The starting design is a nanobody, a single antibody domain of 116 residues, and its target is an Hpt domain-containing protein from a Caldithrix species. Hpt domains are small helical proteins that pass phosphate groups along in bacterial signalling. The structures and the binding changes here are all computed, coming from a structure prediction model's view of each variant's interface, and none is measured. Residues are numbered straight along each chain, not by an antibody scheme.

Target sequence: METLRIDPKKIEELKELVDEDDPDFLIGLLEDYMDNSEENLKAIRYAIQAKDTVTVVTTAHSLKGASSNIGAVNMTELSGQLEHLGRGQTLEGAVELIDQLEGEFVEVKCELEKETARAGKV

Starting nanobody: QVQLQESGGGLVQAGGSLRLSCAASGNIFGITRMGWYRQAPGKEREFVAGINSRRTYYADSVKGRFTISRDNAKNTVYLQMNSLKPEDTAVYYCAAFNLNVFKFYWGQGTQVTVSS

Structure prediction before any mutation:
């Protein structure tokens, strides 16, 4: 069974929010997600190295929320696991989770770039 | 939880210029997009300009006359409005969007009046 990285229902919900006077809202939103997620992933890795569990929790929570809102299902799951780990006041396994998150982000970014090109033609 | 403070509105003759400012404060984590909307009496609110991490966006009615910019160190966006027309008369609202919680925040608005 193939699992979609981006839930198409969430993308359709975002398209329904497009104001006719702001036709680039969806494209900008997806660009914001990609840039924000890249920054958040860097911040999480740095926080792991600094043993800063509070920053791990808050940044992973933000990444989870943004990922859920754009339908990035695996990003949502992995960032949720990292948030849960940090709430347990441990960083055992955090490097493995951030490695998985970064790998997933590469794939999600590729898919979203296709979506921004497709939305821009409409 | 996010406060947006607009300034720079006022009365100006057609052909003139104004610069609006909007400073964001409070819990600004997750704010990725800021922009300007306007509402003339008896009309629906309409998009004017927006800015995100990469680019700026403009409504067709203001392209070439208005410029949005941002000072990230001050969490402030600006709207330079040139070649103003009476049709630009409206209350201008600053807006900010937080993707993490999927929420817009709005300022109180600043009046721009362009006289003939």
């Amino acid at each position: 069974m193939e699992t979609l990285r981006i839930d198409p229902k969430k993308i359709e919900e975002l398209k329904e929010l497009v104001d006719e006077d702001d036709p680039d809202f969806l494209i900008g939103l997806l660009e914001d997600y990609m840039d924000n997620s890249e920054e958040n992933l860097k911040a999480i890795r740095y926080a792991i190295q600094a043993k800063d569990t509070v920053t791990v929790v808050t940044t992973a929570h933000s990444l989870k929320g943004a990922s859920s809102n754009i339908g990035a299902v695996n990003m949502t799951e992995l960032s949720g696991q990292l948030e849960h780990l940090g709430r347990g006041q441990t960083l055992e396994g955090a490097v493995e989770l951030i490695d998985q998150l970064e790998g997933e982000f590469v794939e999600v970014k590729c898919e979203l770039e296709k979506e921004t090109a497709r939305a821009g033609k409409v | 939880q996010v406060q947006l403070q607009e300034s720079g509105g006022g009365l100006v003759q057609a052909g003139g210029s104004l610069r609006l400012s909007c400073a964001a404060s409070g819990n600004i984590f997750g704010i990725t997009r800021m922009g300007w909307y306007r509402q003339a009496p008896g009309k629906e609110r309409e998009f004017v300009a927006g800015i995100n991490s990469r680019r700026t966006y403009y409504a067709d009615s203001v392209k070439g006359r208005f410029t949005i910019s941002r000072d990230n160190a001050k969490n402030t966006v600006y709207l330079q409005m040139n070649s103003l027309k009476p049709e630009d008369t409206a209350v201008y609202y600053c807006a900010a969007f937080n993707l993490n919680v999927f929420k817009f925040y709005w300022g109180q608005g600043t009046q721009v009046t362009v006289s003939s």

The nanobody is modelled against a helical face of the target with two characters. One part is greasy, built from the target's L14, L17, V18, F25 and L29. The other is strongly acidic, with D22, D24, E31, D32, D35 and E39. The binder's CDR3 covers the greasy part: F97 packs on F25 and L29, F102 on L14, L17 and N69, and F104 on F25, while the backbones of L99 and N100 hydrogen-bond to N69. CDR1 and CDR2 face the acids. There R33 pairs with D22, R54 with D35 and R55 with E31, while N52 hydrogen-bonds to D32 and to the backbone of G28. This is the first working design.

The first candidate combines N52R in CDR2 with F102Y in CDR3. Bottom line on N52R + F102Y: much poorer predicted binding. In the working design, N52 makes two hydrogen bonds and F102 sits on greasy residues. With both mutations the model no longer settles on a reliable placement, so there are no new contacts to read. One plausible inference is that arginine is too big for asparagine's spot, but the pair can't be separated. The working design stays as it was.

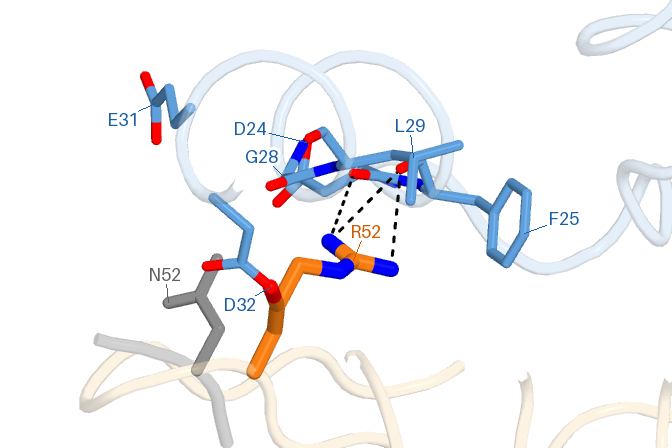
N52R in close-up, with the old side chain in gray, the new one in orange and the target's D24, F25, G28, L29, E31 and D32 in blue. In every panel, a dashed line is a polar contact in that particular model; the text counts only contacts that most of the models share.

Another candidate carries R33Y in CDR1 and R54M in CDR2. When R33Y + R54M is introduced, the predicted complex with the target is far weaker. R33 had paired with the target's D22 and packed on F25, and R54 had paired with D35. Again the model finds no dependable placement. Both mutations remove a positive charge facing an acidic surface, which probably hurts, though either could be the main culprit. Neither is kept.

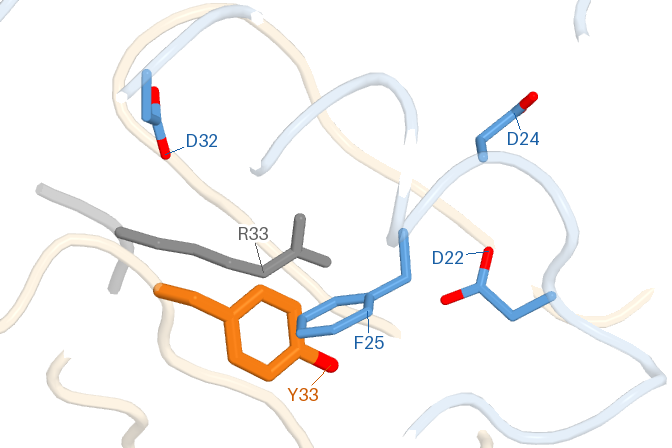
R33Y in close-up, with the target's D22, D24, F25 and D32.

Next come I28L in CDR1 and S53R in CDR2. The predicted affinity of the I28L + S53R variant, set against the working design, comes out about even. Residue 28 has no steady contact with the target before or after. At 53, serine's hydrogen bond to D35 gives way to an arginine that packs on D35 and E39 and pairs with E39. The new charge pair may simply offset the lost hydrogen bond. The working design is unchanged.

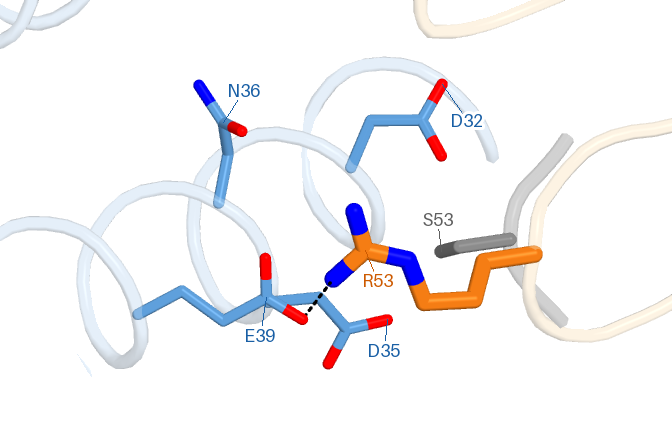
S53R in close-up, with the target's D32, D35, N36 and E39.

S53R returns, this time with F102D in CDR3. On the matter of S53R + F102D, predicted binding suffers. R53 again pairs with E39, while D102 keeps its contact with L17 and N69 but loses L14. An acidic side chain is a poor match for a greasy patch, so F102D is the likelier problem, especially as S53R came out even alongside I28L. That is a hint, not an isolated test. Both mutations are dropped.

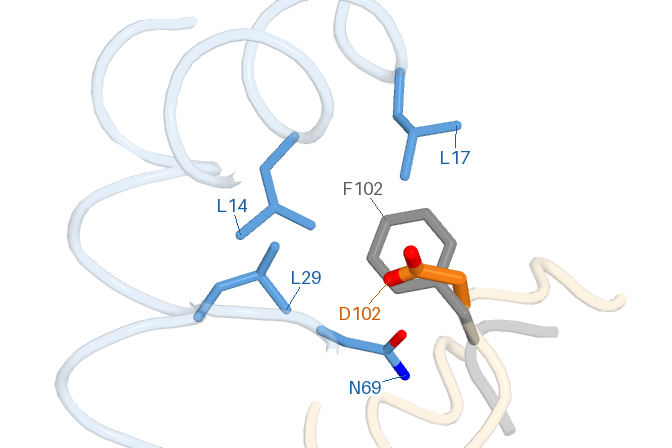
F102D in close-up, with the target's L14, L17, L29 and N69.

Two CDR3 neighbours change together in L99M + N100T. In this variant, the binder's predicted hold on the target is essentially unchanged. M99 still packs on L29, Y33 and A66 and adds D32, and T100 adds a hydrogen bond to S62. Both backbone hydrogen bonds to N69 survive. These are modest swaps of size and shape that leave the local contacts largely intact, which fits the flat result. The working design carries on without them.

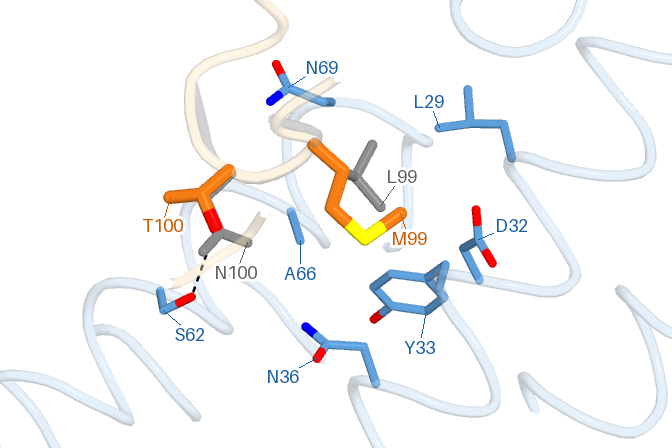
L99M and N100T in close-up, with the target's L29, D32, Y33, N36, S62, A66 and N69.

Back in CDR2, a candidate pairs R54S with A59M. Bottom line on R54S + A59M: poorer predicted binding. R54 had packed on D35 and formed a salt bridge with it, whereas S54 manages only a hydrogen bond. A59 sits at the edge, scarcely reaching D21, and M59 has no steady contact at all. Losing a positive charge opposite an acid is the likelier reason, though A59M is not cleared. R54 and A59 stay.

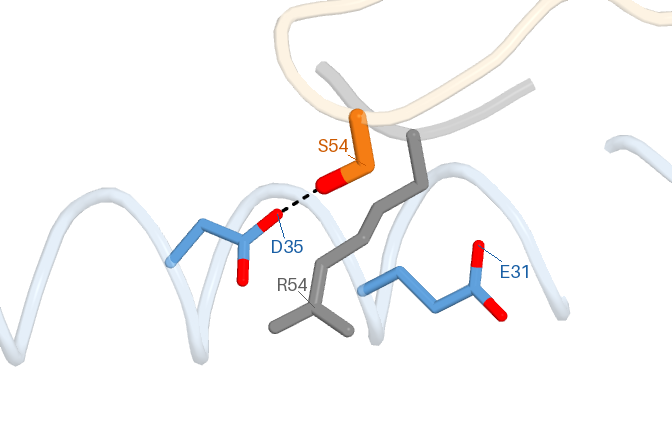
R54S in close-up, with the target's E31 and D35.

Now S53K in CDR2 joins V101I in CDR3. When S53K + V101I is introduced, the predicted complex with the target is no different. K53 trades the hydrogen bond to D35 for packing on D35 and a salt bridge with E39, much as arginine did. Residue 101 only grazes N69 in either form. Here too, the new charge pair may do no more than replace what serine already offered. The working design still has S53 and V101.

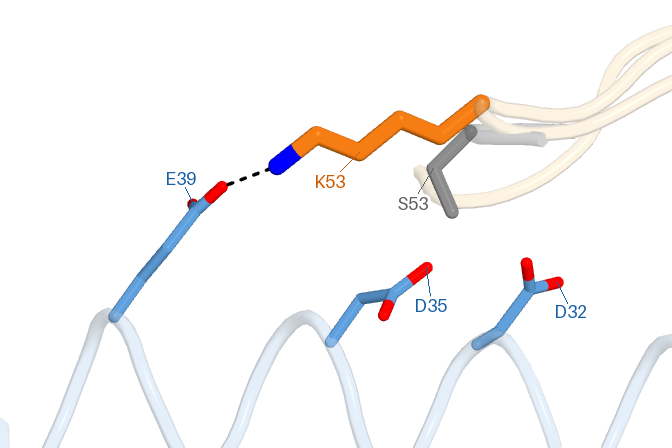
S53K in close-up, with the target's D32, D35 and E39.

The following candidate has R33V in CDR1 and F102L in CDR3. The predicted affinity of the R33V + F102L variant, set against the working design, comes out ahead. V33 gives up the salt bridge with D22 but packs on F25, G28 and L29, and its backbone hydrogen-bonds to D32. L102 still packs on L17 and N69, without L14. A compact greasy side chain at 33 suits the neighbouring F25 and L29, which may outweigh the lost charge pair, but the share owed to each mutation is unknown. Both carry forward into a new working design.

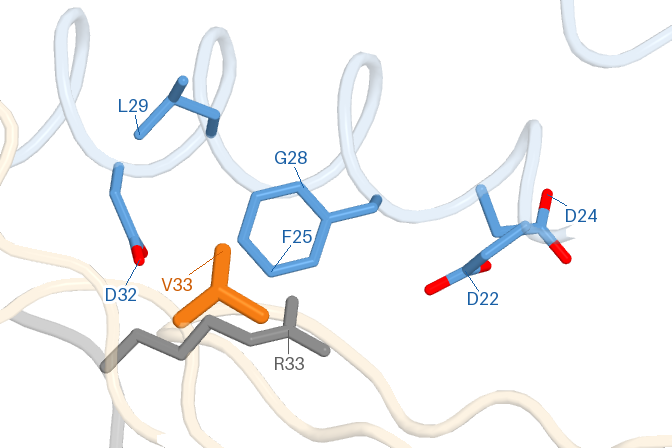
R33V in close-up, with the target's D22, D24, F25, G28, L29 and D32.

On this new background, R55Y in CDR2 is combined with F97V in CDR3. On the matter of R55Y + F97V, predicted binding suffers badly. R55 had paired with E31, and F97 had packed on L17, F25 and L29. The model loses confidence in the placement, so the new side chains can't be interpreted. The pair removes a charge facing an acid and shrinks an aromatic on the greasy patch, and either loss could plausibly matter. R55 and F97 remain.

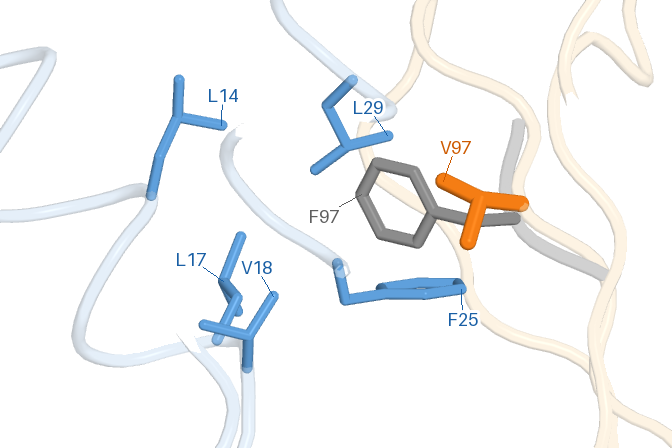
F97V in close-up, with the target's L14, L17, V18, F25 and L29.

Three mutations arrive at once: T32R in CDR1, Y57F in CDR2 and F104W in CDR3. In the T32R + Y57F + F104W variant, the binder's predicted hold on the target is stronger. R32 forms a salt bridge with D32 and also packs on N36. F57 keeps D24 and F25 and adds G28. W104 stays on V18 and F25, while its side chain gains a hydrogen bond to the backbone of L17. Adding positive charge beside an acid is a sensible contributor, but the three can't be ranked. All of them join the working design.

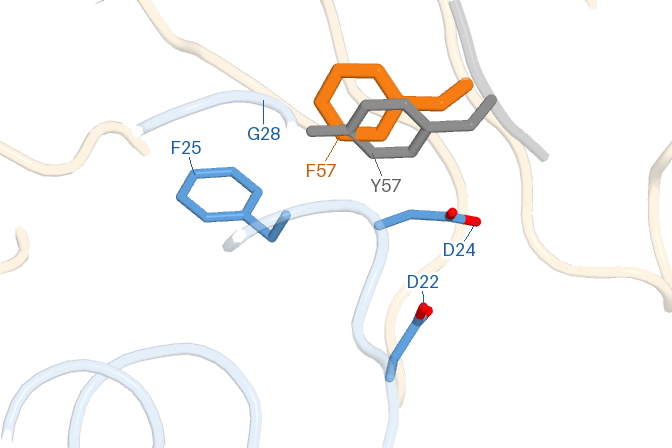
Y57F in close-up, with the target's D22, D24, F25 and G28.

CDR3 changes again with F97M + L102A. Bottom line on F97M + L102A: much poorer predicted binding. F97 had been touching L14, V18, F25 and L29, and M97 keeps only L29. A102 keeps N69 but loses L17. With less side chain over the greasy patch, poorer binding is a reasonable expectation, though the blame can't be divided. The working design keeps F97 and L102.

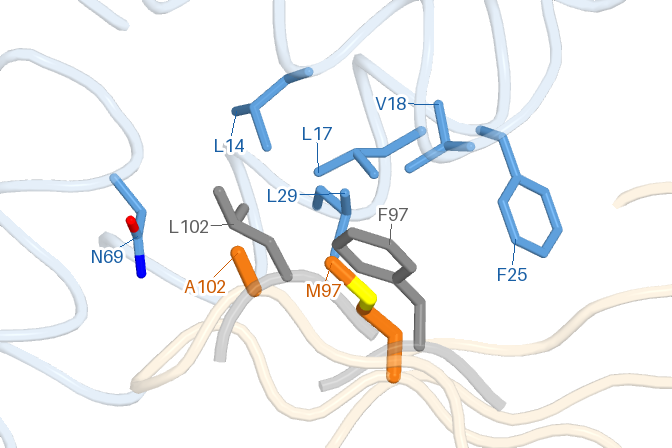
F97M and L102A in close-up, with the target's L14, L17, V18, F25, L29 and N69.

A candidate with R55K in CDR2 and N100W in CDR3 follows. When R55K + N100W is introduced, the predicted complex with the target is far weaker. K55 retains the salt bridge with E31 but not the packing on it. W100 packs on H61, S62 and G65, yet the side-chain hydrogen bond from N100 to the backbone of S62 disappears. Tryptophan may be too bulky for this spot, but R55K could share the blame. Both are set aside.

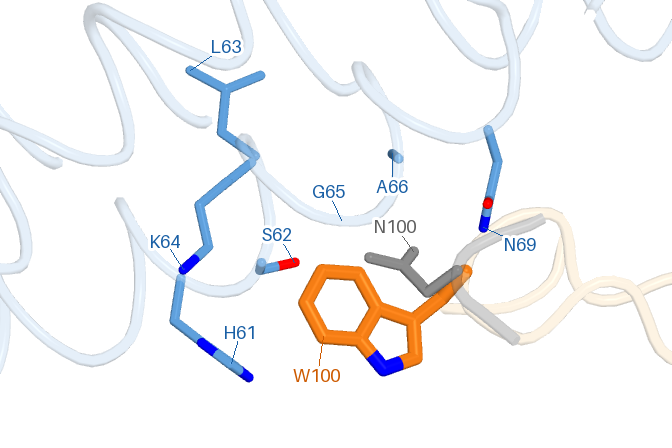
N100W in close-up, with the target's H61, S62, L63, K64, G65, A66 and N69.

V33L in CDR1 is tried with R55S in CDR2. The predicted affinity of the V33L + R55S variant, set against the working design, comes out far behind. L33 still packs on F25 and L29, and its backbone hydrogen-bonds to D32. S55 hardly reaches E31, and R32 loses its salt bridge with D32. Short, uncharged serine can't replace arginine's pairing with an acid, so R55S is the more obvious suspect, without V33L being ruled out. V33 and R55 stay.

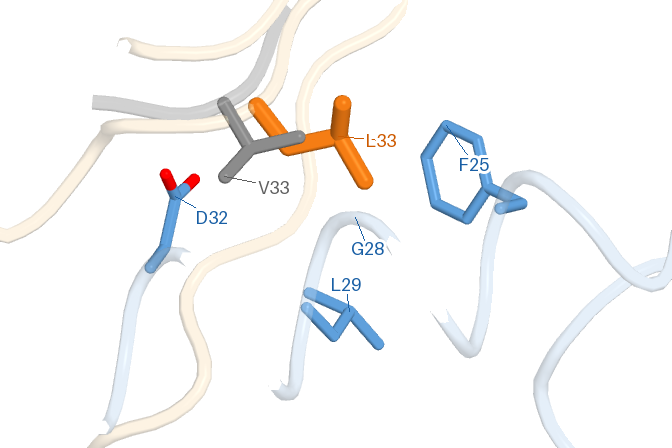
V33L in close-up, with the target's F25, G28, L29 and D32.

Another CDR3 pair is F97P + N100T. On the matter of F97P + N100T, predicted binding suffers heavily. P97 touches only L29, and T100 loses the side-chain hydrogen bond to the backbone of S62, though its own backbone still bonds to N69. Proline is much smaller than phenylalanine and has no aromatic ring, so it probably covers the patch poorly. N100T came out even earlier, in another background and with L99M, which points towards F97P without proving it. The working design is unaltered.

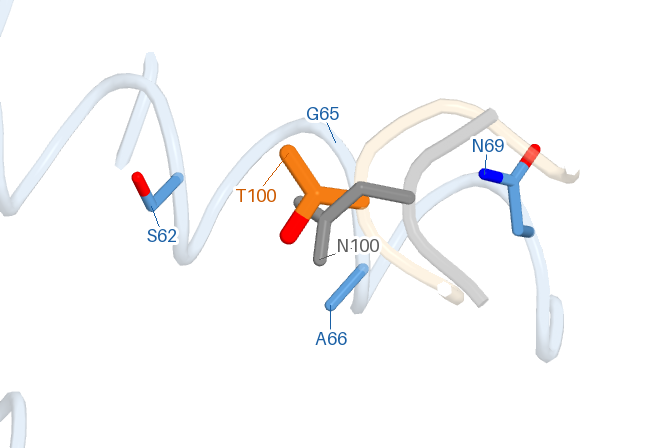
N100T in close-up, with the target's S62, G65, A66 and N69.

Two arginines change in R32K + R55Q, one in CDR1 and one in CDR2. In this variant, the binder's predicted hold on the target is far weaker. K32 still packs on D32 and N36 but no longer forms the salt bridge. Q55 swaps its salt bridge with E31 for a hydrogen bond. Weaker charge pairing with the acidic surface is the natural inference, with the two contributions left tangled. Both arginines are retained.

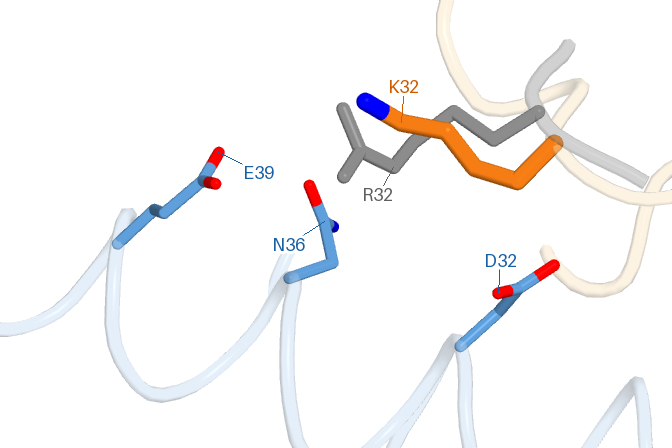
R32K in close-up, with the target's D32, N36 and E39.

I28L comes back in CDR1, now with S53Y in CDR2. Bottom line on I28L + S53Y: improved predicted binding. L28 still has no steady contact, and Y53 gives up serine's hydrogen bond to D35 while only brushing D32. Nearby, F29 now packs on S62, and N100 no longer packs on A66. These contacts don't really explain the gain, and it can't be assigned to either mutation. Both carry forward.

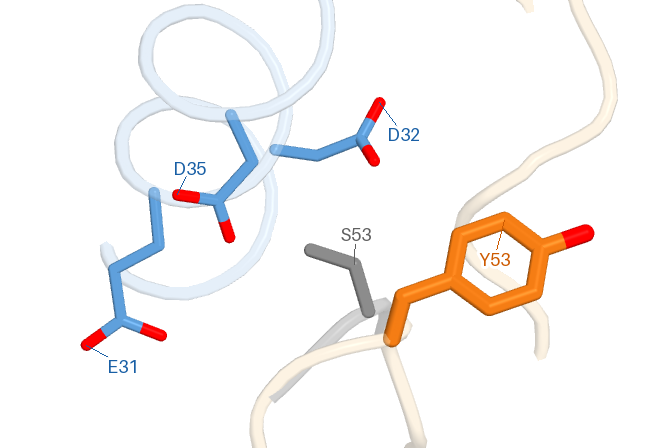
S53Y in close-up, with the target's E31, D32 and D35.

That makes this working design the best overall, with I28L, T32R, R33V, S53Y, Y57F, F102L and F104W relative to the start. Its binding is predicted to be far better than the starting design's, with a confidently modelled interface.

Best design: QVQLQESGGGLVQAGGSLRLSCAASGNLFGIRVMGWYRQAPGKEREFVAGINYRRTFYADSVKGRFTISRDNAKNTVYLQMNSLKPEDTAVYYCAAFNLNVLKWYWGQGTQVTVSS

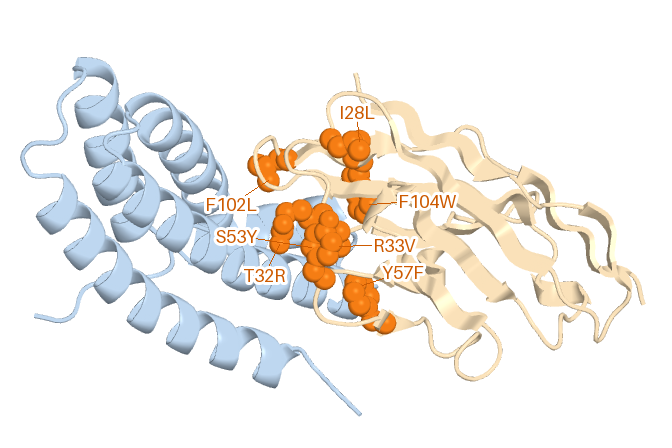
The whole complex, with the target in pale blue, the binder in pale orange and the side chains that differ from the start as orange spheres.

What the predictions favor is a binder that answers both halves of this surface. Over the greasy patch, F97 is the anchor, reaching L14, L17, V18, F25 and L29. Valine, methionine and proline there all accompany large predicted losses, though never alone. Nearby, W104 packs on V18 and F25, and a mid-sized greasy residue at 102 looks suitable: leucine is in the best design, while aspartate, tyrosine and alanine all appear in weaker combinations. At 33, valine is favored beside F25 and L29.

Against the acids, the predictions favor arginines: R32 for D32 and E39, R54 for D35, and R55 for E31. Every replacement tried at 55, even lysine, comes with a large predicted loss, always with a partner mutation. N52 and N100 are best left as small polar residues that hydrogen-bond to the target's backbone, since bulky replacements appear only in much weaker combinations. Position 53 is more forgiving: arginine and lysine came out even, and tyrosine is part of a gain the contacts don't explain. The things to avoid are shrinking F97, putting charge on the greasy patch and giving up positive charge opposite the acids, unless, as may be the case at 33, good greasy packing takes its place.